# Shaping a minibinder against a dysferlin C2 domain

The starting design is a 79-residue minibinder that lays its third strand alongside the first strand of a C2 domain from human dysferlin. Its helices cover one face of this shared sheet, while strand side chains reach into the target's hydrophobic interior on the other.

Starting design: QVNFLPPKIKLGGGMELWATIFYKGPDKNGNELPPSEMWKQVDKEALEKELKKQMKKSKTFSEELFKNALESILEFLKQ

Target: MLRVFILYAENVHTPDTDISDAYCSAVFAGVKKRTKVIKNSVNPVWNEGFEWDLKGIPLDQGSELHVVVKDHETMGRNRFLGEAKVPLREVLATPSLSASF

Backbone model:
């Protein structure tokens, strides 16, 4: 089971002008999930959790989480603001918060 | 075991995303706990301490931002 909790973003801006109406998409294994839109904020706060069921398959060392932040447009296509691909092998390498105790 | 990744993710252009990643895999015998039991293994005090430590590095940190984030994460982990 993989859980991703999207807290907030900082310094979110469009290339040239307006404060964005931002949302975050998270993609794992071809399955996309997205947050609500936070209107007119440079520092949007979402506090939303998402889950992917791995169906008993261990997380692969080559697995990635793809996160994208976009500006929501009422008319036309949503605008890309930024992205990251997070190697999930780093999650496997971290000391467990539960196993230490 | 439940693994936890510290929250800061760089998006480019000075933009940063704050998100946490939790993973619980099957054991060596392929056994899995149900979701309601799986996340009970999270040491909530250790999570609170580490989350606050990391969020204090944020330019927008406030005690309210932290309290709301922690409450939301803990509520999600009950599901």
């Amino acid at each position: 089971m993989l859980r991703v909790f999207i807290l907030y973003a900082e310094n979110v801006h469009t290339p040239d002008t307006d404060i964005s109406d931002a949302y975050c998409s998270a993609v794992f294994a071809g399955v996309k999930k997205r947050t609500k839109v936070i209107k007119n904020s440079v520092n949007p706060v979402w506090n939303e959790g998402f889950e992917w069921d791995l169906k008993g398959i261990p997380l692969d060392q080559g697995s990635e989480l793809h996160v994208v932040v976009k500006d929501h447009e009422t008319m036309g296509r949503n605008r890309f603001l930024g992205e990251a691909k997070v190697p999930l092998r780093e999650v496997l390498a971290t000391p467990s918060l539960s196993a230490s105790f | 075991q439940v693994n936890f990744l510290p929250p800061k993710i760089k998006l480019g252009g000075g933009m940063e995303l704050w998100a946490t990643i939790f993973y619980k895999g099957p054991d060596k015998n392929g056994n899995e706990l149900p979701p309601s039991e799986m996340w009970k293994q999270v040491d909530k005090e250790a999570l609170e301490k580490e989350l606050k430590k990391q969020m204090k590095k944020s330019k927008t940190f406030s005690e309210e931002l932290f309290k709301n984030a922690l409450e939301s994460i803990l509520e999600f982990l009950k599901q």

All structures and binding outcomes here are computed, and none has been checked by experiment.

Backbone hydrogen bonds join the binder's Glu16 through Lys24 to the target's Met1 through Glu10. The binder's Leu17, Ile21 and Tyr23 meet hydrophobic target side chains, its Ser58 and Thr60 sit by target Glu10, and its Phe76 rests against target Arg3 and Phe5.

Each candidate is made from the best design so far, the incumbent, and compared with it. Residues belong to the binder unless marked as the target's.

## Glutamate in place of Phe22

Phe22 pairs its backbone with target Arg3. Before glutamate goes on the order sheet, is it expected to hurt binding?

Yes, predicted binding suffers, and the incumbent stays. Glu22 keeps the backbone bond but forms no salt bridge with the arginine, and neighboring Ile21 loses target Leu88. Glutamate's weaker preference for strands may contribute.

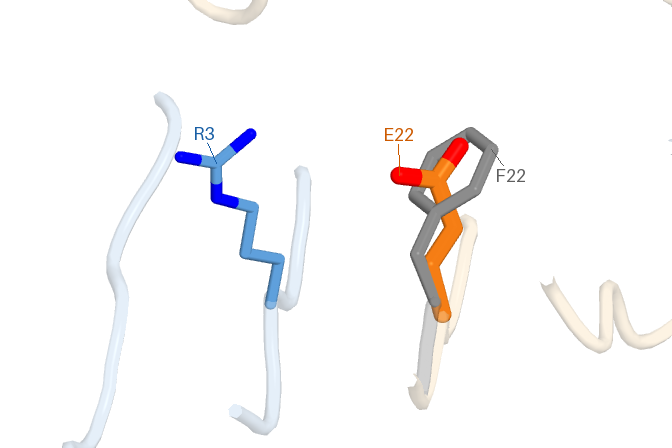
Glutamate in place of Phe22 beside target Arg3, with the old side chain gray, the new one orange and the target blue. Here and below, any dashes link polar atoms that lie close in one sampled model; the text counts only contacts that most of the models share.

## Serine in place of Ala19

Ala19, midway along the pairing strand, touches target Ile6. If the budget covers only improvements, does serine qualify?

It doesn't; predicted binding is flat, so alanine remains. Ser19 touches the same isoleucine, suggesting that another small side chain fits but its hydroxyl adds nothing.

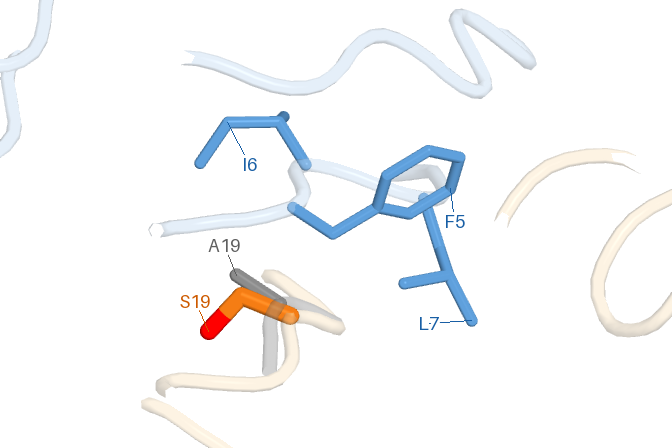
Serine in place of Ala19, with target Phe5, Ile6 and Leu7.

## Leucine in place of Val42

Val42 lies in a loop with no lasting hold on the target. With leucine there, would the binder hold on more firmly?

No, about as firmly as before in the model, and valine stays. Leu42 does not engage the target either, so its extra carbon probably has nothing to work against.

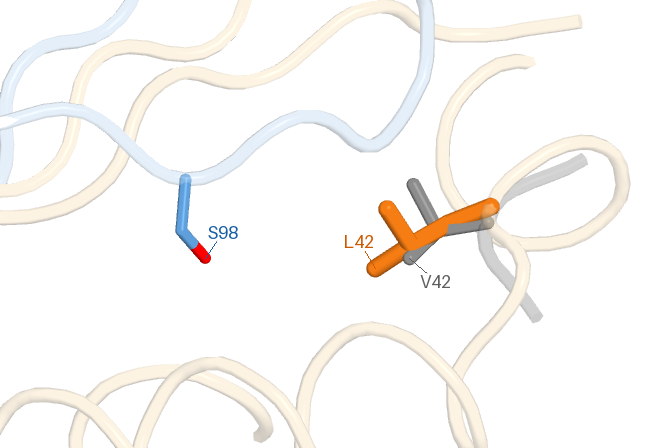
Leucine in place of Val42, with target Ser98.

## Leucine in place of Asn3, valine in place of Leu65, histidine in place of Asn68

Asn3, in the first strand, hydrogen-bonds to the backbone of target Val91 and Thr94. In the third helix, Leu65 touches target Tyr8 and Val45, and Asn68 grazes target Asn47. Briefly, what do these replacements do to binding?

They have no appreciable predicted effect and are dropped. Leu3 trades hydrogen bonds for contact with target Val91, Leu92 and Ser98. The shorter Val65 loses target Val45, and His68 remains peripheral. Gains and losses may cancel.

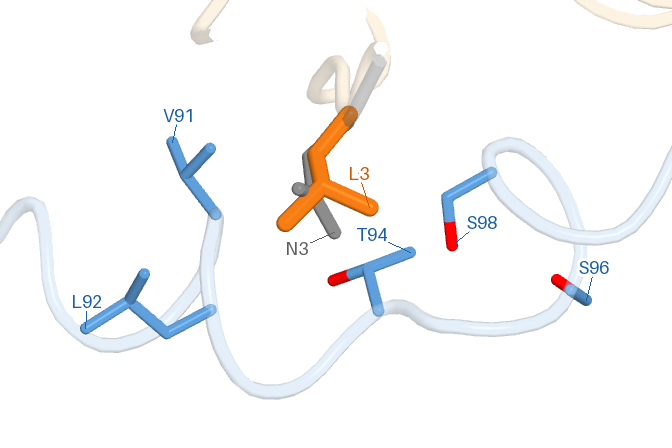
Leucine in place of Asn3, with target Val91, Leu92, Thr94 and Ser98.

## Tyrosine in place of Glu16

Glu16 pairs its backbone with target Glu10, bringing their negative charges close. Does tyrosine disrupt the association?

No, association is predicted to be promoted, and this candidate becomes the incumbent. Tyr16 keeps the pairing, while Leu11 gains a backbone bond to target Glu83 and Leu17 reaches target Trp46. The ring makes no new contact of its own, so relief of charge repulsion is the likeliest reason.

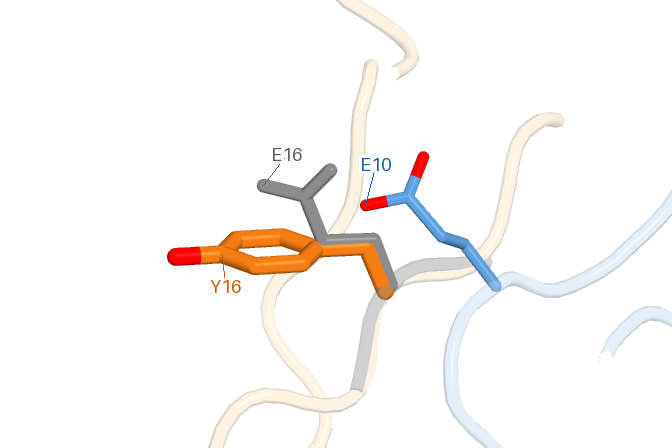
Tyrosine in place of Glu16, beside target Glu10.

## Lysine in place of Ser58

Ser58, in the loop after the second helix, hydrogen-bonds to target Tyr8 and Glu10. Is lysine an upgrade over the incumbent?

No, it is a large predicted downgrade, and serine stays. Lys58 touches both residues and forms a salt bridge with the glutamate, but serine's hydrogen bonds are gone. This spot seems to suit a small polar group, and an opposite charge does not make up for losing it.

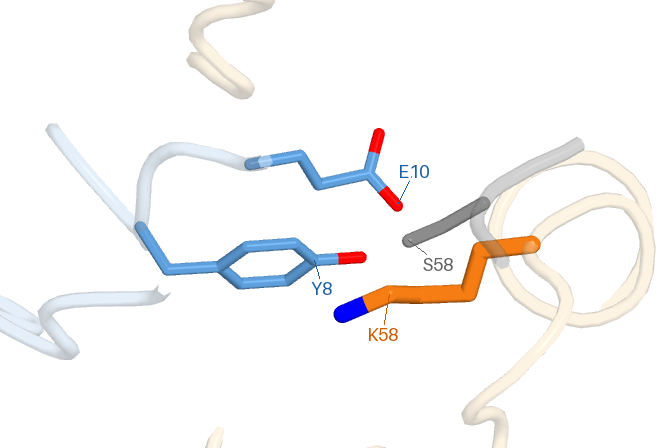
Lysine in place of Ser58, with target Tyr8 and Glu10.

## Phenylalanine in place of Thr20, tryptophan in place of Ile21, isoleucine in place of Met55

Thr20 pairs with target Phe5, Ile21 touches target Leu88, and Met55 in the second helix covers target Leu7 and Tyr8. Before ordering this combination, should we expect it to hurt binding?

Yes, predicted binding suffers badly, and it is discarded. Phe20 meets target Phe5 and Leu97, Trp21 spreads across target residues including Val4, Val86 and Val91, and Ile55 disengages. The whole binder shifts, perhaps to accommodate the bulk, though no single replacement can be blamed.

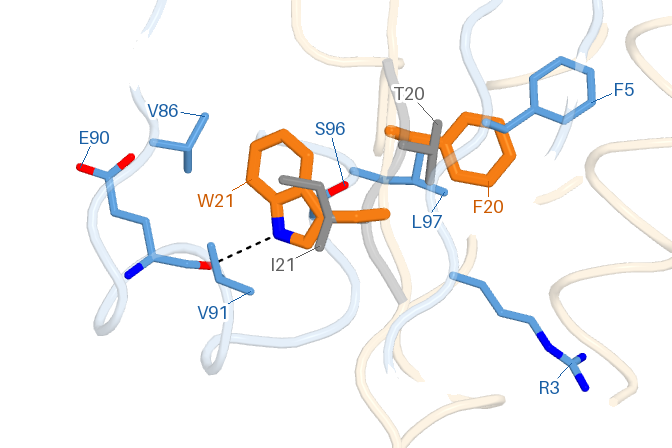
Tryptophan in place of Ile21 and phenylalanine in place of Thr20, with target Phe5, Val86, Val91 and Leu97.

## Asparagine in place of Thr60

In the incumbent, loop residue Thr60 rests against target Asn43. Does asparagine earn a place in a budget reserved for better binders?

It does; predicted binding goes up, making this the incumbent. Asn60 hydrogen-bonds to target Asn43, and farther away Glu32 picks up target Met1. A polar side chain without threonine's branch next to the backbone may sit more comfortably in this loop.

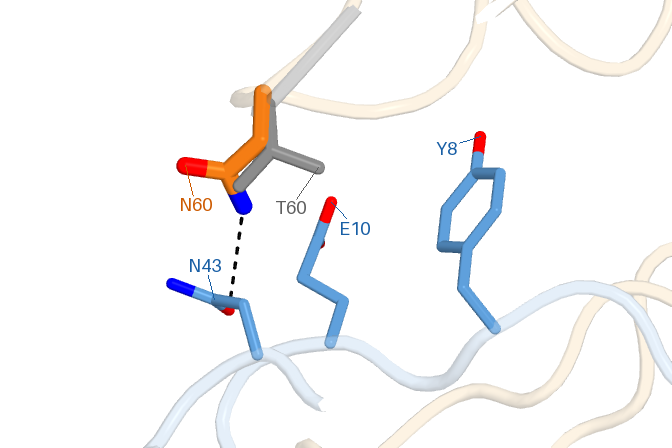
Asparagine in place of Thr60, with target Tyr8, Glu10 and Asn43.

## Phenylalanine in place of Met38, glutamate in place of Lys53, tryptophan in place of Phe76

Each position lies in a different helix. Met38 touches target Met1 and Arg3, Lys53 has no consistent target partner, and Phe76 lies against target Arg3, Phe5, Gly49 and Phe50. Would these replacements give a firmer hold?

Yes, slightly firmer by prediction, and all three are carried forward. Phe38 keeps methionine's partners, Glu53 stays off the interface, and Trp76 adds target Val4. Broader aromatic packing could help, but this candidate cannot separate the contributions.

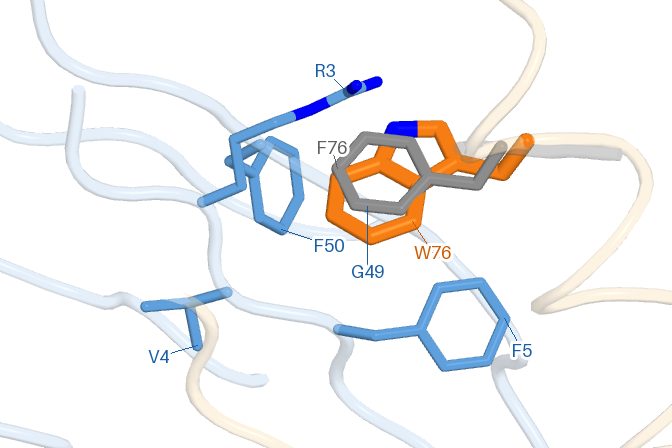
Tryptophan in place of Phe76, with target Arg3, Val4, Phe5, Gly49 and Phe50.

## Phenylalanine in place of Trp76

Trp76 now covers target Arg3, Val4, Phe5, Gly49 and Phe50. In short, what does restoring phenylalanine alone do?

Predicted binding hardly changes, so tryptophan stays. Phe76 gives up only target Val4. Either ring appears adequate, which hints that the preceding slight gain owes more to Phe38, Glu53 or the combination.

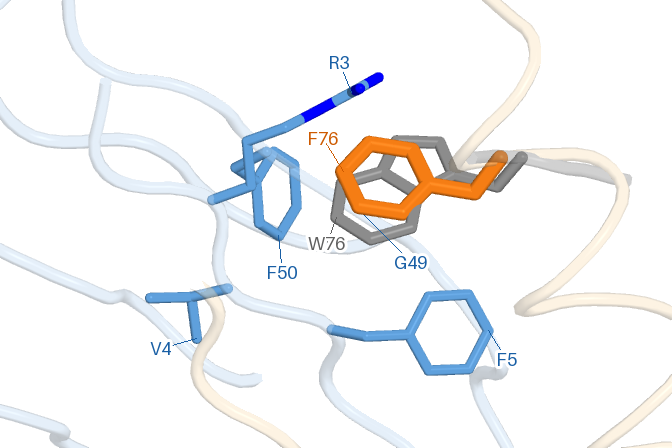
Phenylalanine in place of Trp76, with target Arg3, Val4, Phe5, Gly49 and Phe50.

## Proline in place of Lys59

Lys59 touches target Glu10 and hydrogen-bonds to it through the loop's backbone. Does proline disrupt the association?

No, modelled association is essentially unaffected, and lysine is kept. Pro59, which has no backbone amide hydrogen, loses the bond but retains the contact. Asn60 gains a hydrogen bond to the same glutamate, possibly compensating.

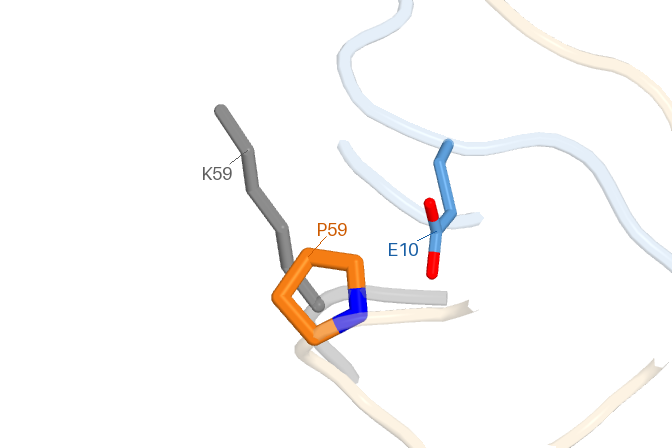
Proline in place of Lys59, beside target Glu10.

## Valine in place of Tyr23

Near the pairing strand's end, Tyr23 nestles among target Leu54, Leu59, Val91 and Leu92 and hydrogen-bonds to the backbone of target Leu59. Is valine an upgrade?

No, it is a predicted downgrade, and tyrosine remains. Val23 reaches only target Leu59 and Val91 and cannot make the hydrogen bond. The site probably favors tyrosine's combination of a long, flat ring and a polar tip.

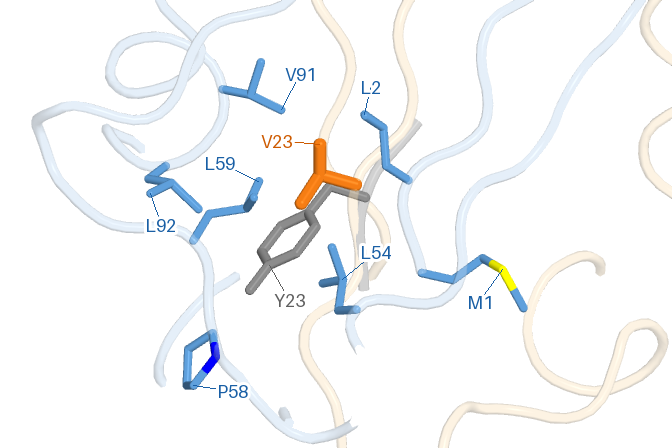
Valine in place of Tyr23, with target Leu54, Leu59, Val91 and Leu92.

## Methionine in place of Phe4, tyrosine in place of Leu65, phenylalanine in place of Ser72

Phe4, in the first strand, only brushes target Val91. In the third helix, Leu65 touches target Tyr8, and Ser72 touches target Phe5 and Asn47. Before this candidate is ordered, is there a cost to binding?

Yes, a heavy predicted cost, and the incumbent stands. Met4 reaches target Thr94 and Leu97, Tyr65 adds target Val45, and Phe72 adds target Glu48 and Gly49. Meanwhile Met15 and Phe22 lose contacts. Bulkier helix residues may unsettle the pairing strand, although the replacements are not tested apart.

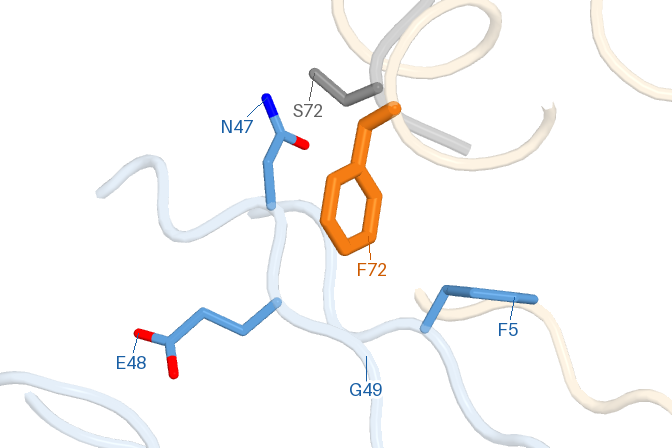
Phenylalanine in place of Ser72, with target Phe5, Asn47, Glu48 and Gly49.

## Leucine in place of Thr20

Thr20 meets target Phe5 through backbone pairing alone. With funds only for improvements, does leucine qualify?

It doesn't; computed binding goes down, and threonine is retained. Leu20 keeps the pairing and touches target Leu7, but Met55 loses that same partner. Threonine's compact, branched shape suits strands, and a larger side chain may crowd the neighboring helix.

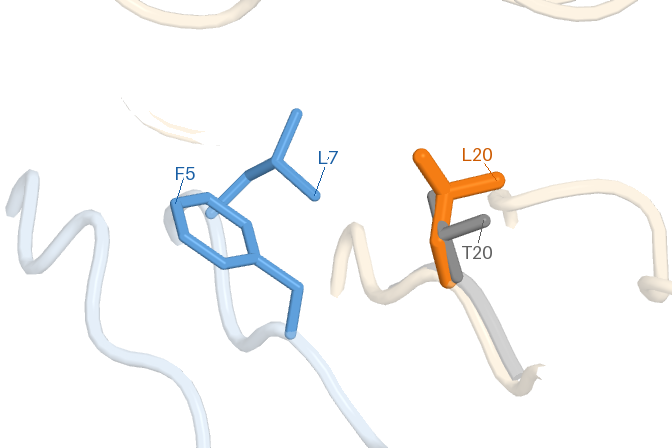
Leucine in place of Thr20, with target Phe5 and Leu7.

## Histidine in place of Asn60

Asn60 hydrogen-bonds to target Asn43. Would histidine make the binder hold on more firmly?

No, the predicted hold is about the same, so asparagine stays. His60 lies against target Glu10 and Asn43 without that bond. The bond itself therefore seems dispensable when another polar side chain supplies packing.

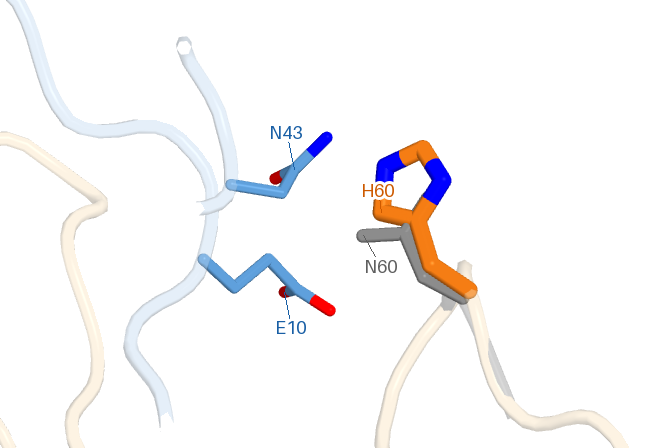
Histidine in place of Asn60, with target Glu10 and Asn43.

## Lysine in place of Gly14, tryptophan in place of Pro35, asparagine in place of Ser58

Gly14, in the loop before the pairing strand, bonds through its backbone to target Asn11. Pro35 in the first helix skims target Arg3, and Ser58 touches target Tyr8 and hydrogen-bonds to target Glu10. In brief, how does binding respond?

It is severely impaired in the prediction, and none is kept. Lys14 preserves the backbone bond, Trp35 meets target Arg3 and Glu51, and Asn58 bonds to target Tyr8 instead of target Glu10. Nearby, Met15 loses target Asn11 and His13. Losing glycine's flexibility or serine's close fit could each matter, but the cause is unresolved.

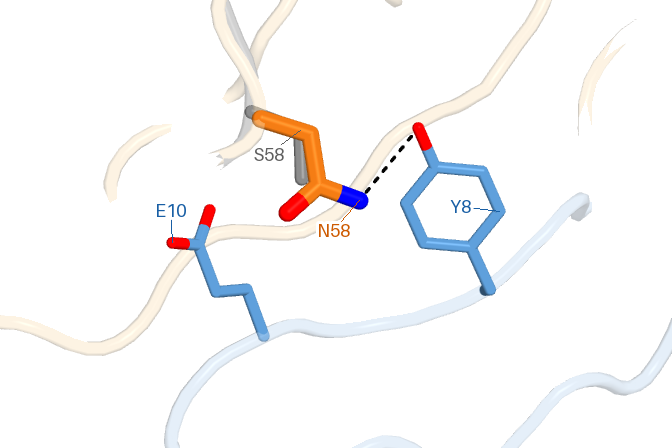
Asparagine in place of Ser58, with target Tyr8 and Glu10.

## Isoleucine in place of Met15, tyrosine in place of Trp18, leucine in place of Pro26

On the pairing strand, Met15 spans target Asn11 through His13, and Trp18 covers target Tyr8 and Glu10. Just beyond it, Pro26 lies along target Gly56 through Pro58. Do these replacements disrupt the association?

Yes, predicted association weakens, and the incumbent stays. Tyr18 keeps tryptophan's contacts and adds a hydrogen bond to target Glu10. However, Ile15 touches just target Val12 and Leu81, and Leu26 just target Gly56. Poorer coverage of the target loops at both ends is one possible explanation.

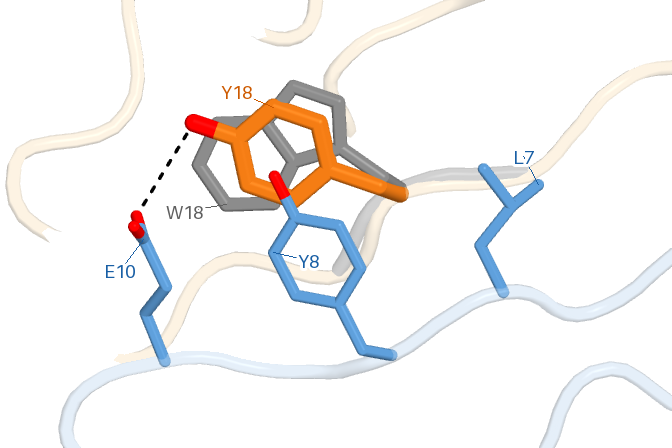
Tyrosine in place of Trp18, with target Leu7, Tyr8 and Glu10.

## Lysine in place of Asn3

Asn3 touches target Val91 and hydrogen-bonds to its backbone. Is lysine an upgrade over the incumbent?

No, it is a sideways move in the model and is not adopted. Lys3 stretches over target Val91, Leu92 and Thr94 and bonds to the leucine's backbone instead. This edge of the interface appears to accept quite different side chains.

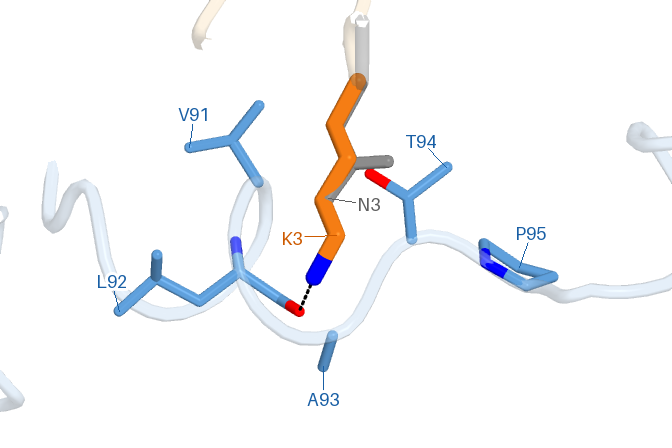
Lysine in place of Asn3, with target Val91 through Pro95.

## Isoleucine in place of Tyr23

Tyr23 sits among target Leu54, Leu59, Val91 and Leu92, bonded to the backbone of target Leu59. Before isoleucine joins the order, does it hurt binding?

Yes, predicted binding suffers, and tyrosine stays. Ile23 touches all those residues, plus target Leu2 and Leu88, but lacks the hydrogen bond. Taken with valine, this suggests that hydrophobic contact alone cannot substitute for the ring and its hydroxyl.

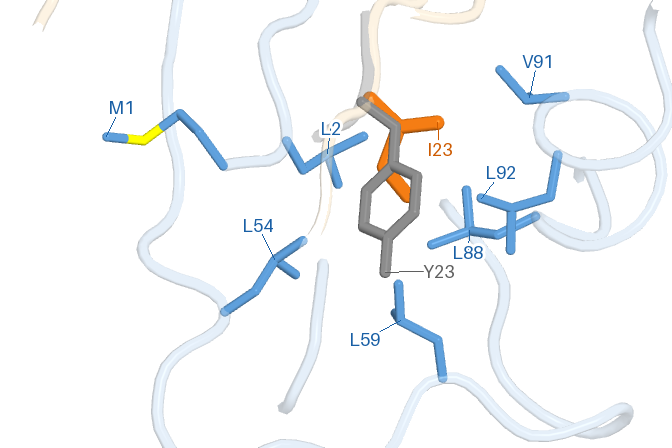
Isoleucine in place of Tyr23, with target Leu2, Leu54, Leu59, Leu88, Val91 and Leu92.

## The resulting design

The best design carries tyrosine in place of Glu16, phenylalanine in place of Met38, glutamate in place of Lys53, asparagine in place of Thr60 and tryptophan in place of Phe76. Its interface is confidently modelled, and its predicted binding is far better than the starting design's.

Final sequence: QVNFLPPKIKLGGGMYLWATIFYKGPDKNGNELPPSEFWKQVDKEALEKELKEQMKKSKNFSEELFKNALESILEWLKQ

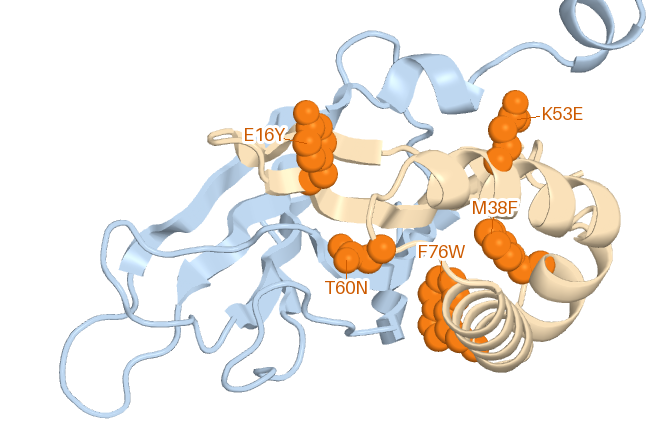
The final complex, with the target pale blue, the binder pale orange and side chains that differ from the start as orange spheres.

## What this target wants

The predictions favor a binder strand, positions 16 to 24, paired with the target's first strand. Along it they favor neutral tyrosine over glutamate at 16, opposite target Glu10, and compact threonine at 20. Phenylalanine fares better than glutamate at 22, and tyrosine at 23 supplies both packing and a hydrogen bond to the target's backbone. The best design also keeps hydrophobic Leu17 and Ile21 facing the target's interior, Trp18 over target Tyr8, and Met15 and Pro26 against the flanking target loops.

Beyond the strand, the predictions favor small, hydrogen-bonding serine at 58 and asparagine or histidine at 60. Phenylalanine and tryptophan serve about equally at 76, and positions 3, 19, 42 and 59 tolerate the replacements tried without benefit.

They argue against a negative charge at 16, a long side chain at 58 even when it makes a salt bridge, and aliphatic residues at 23. Added bulk at 20 is also disfavored, as it may be at 21 and 72, where the evidence comes only from combined replacements. On this target, a side chain that touches more residues often comes with weaker predicted binding, so the safer replacements appear to be those that preserve the fit of the paired strand.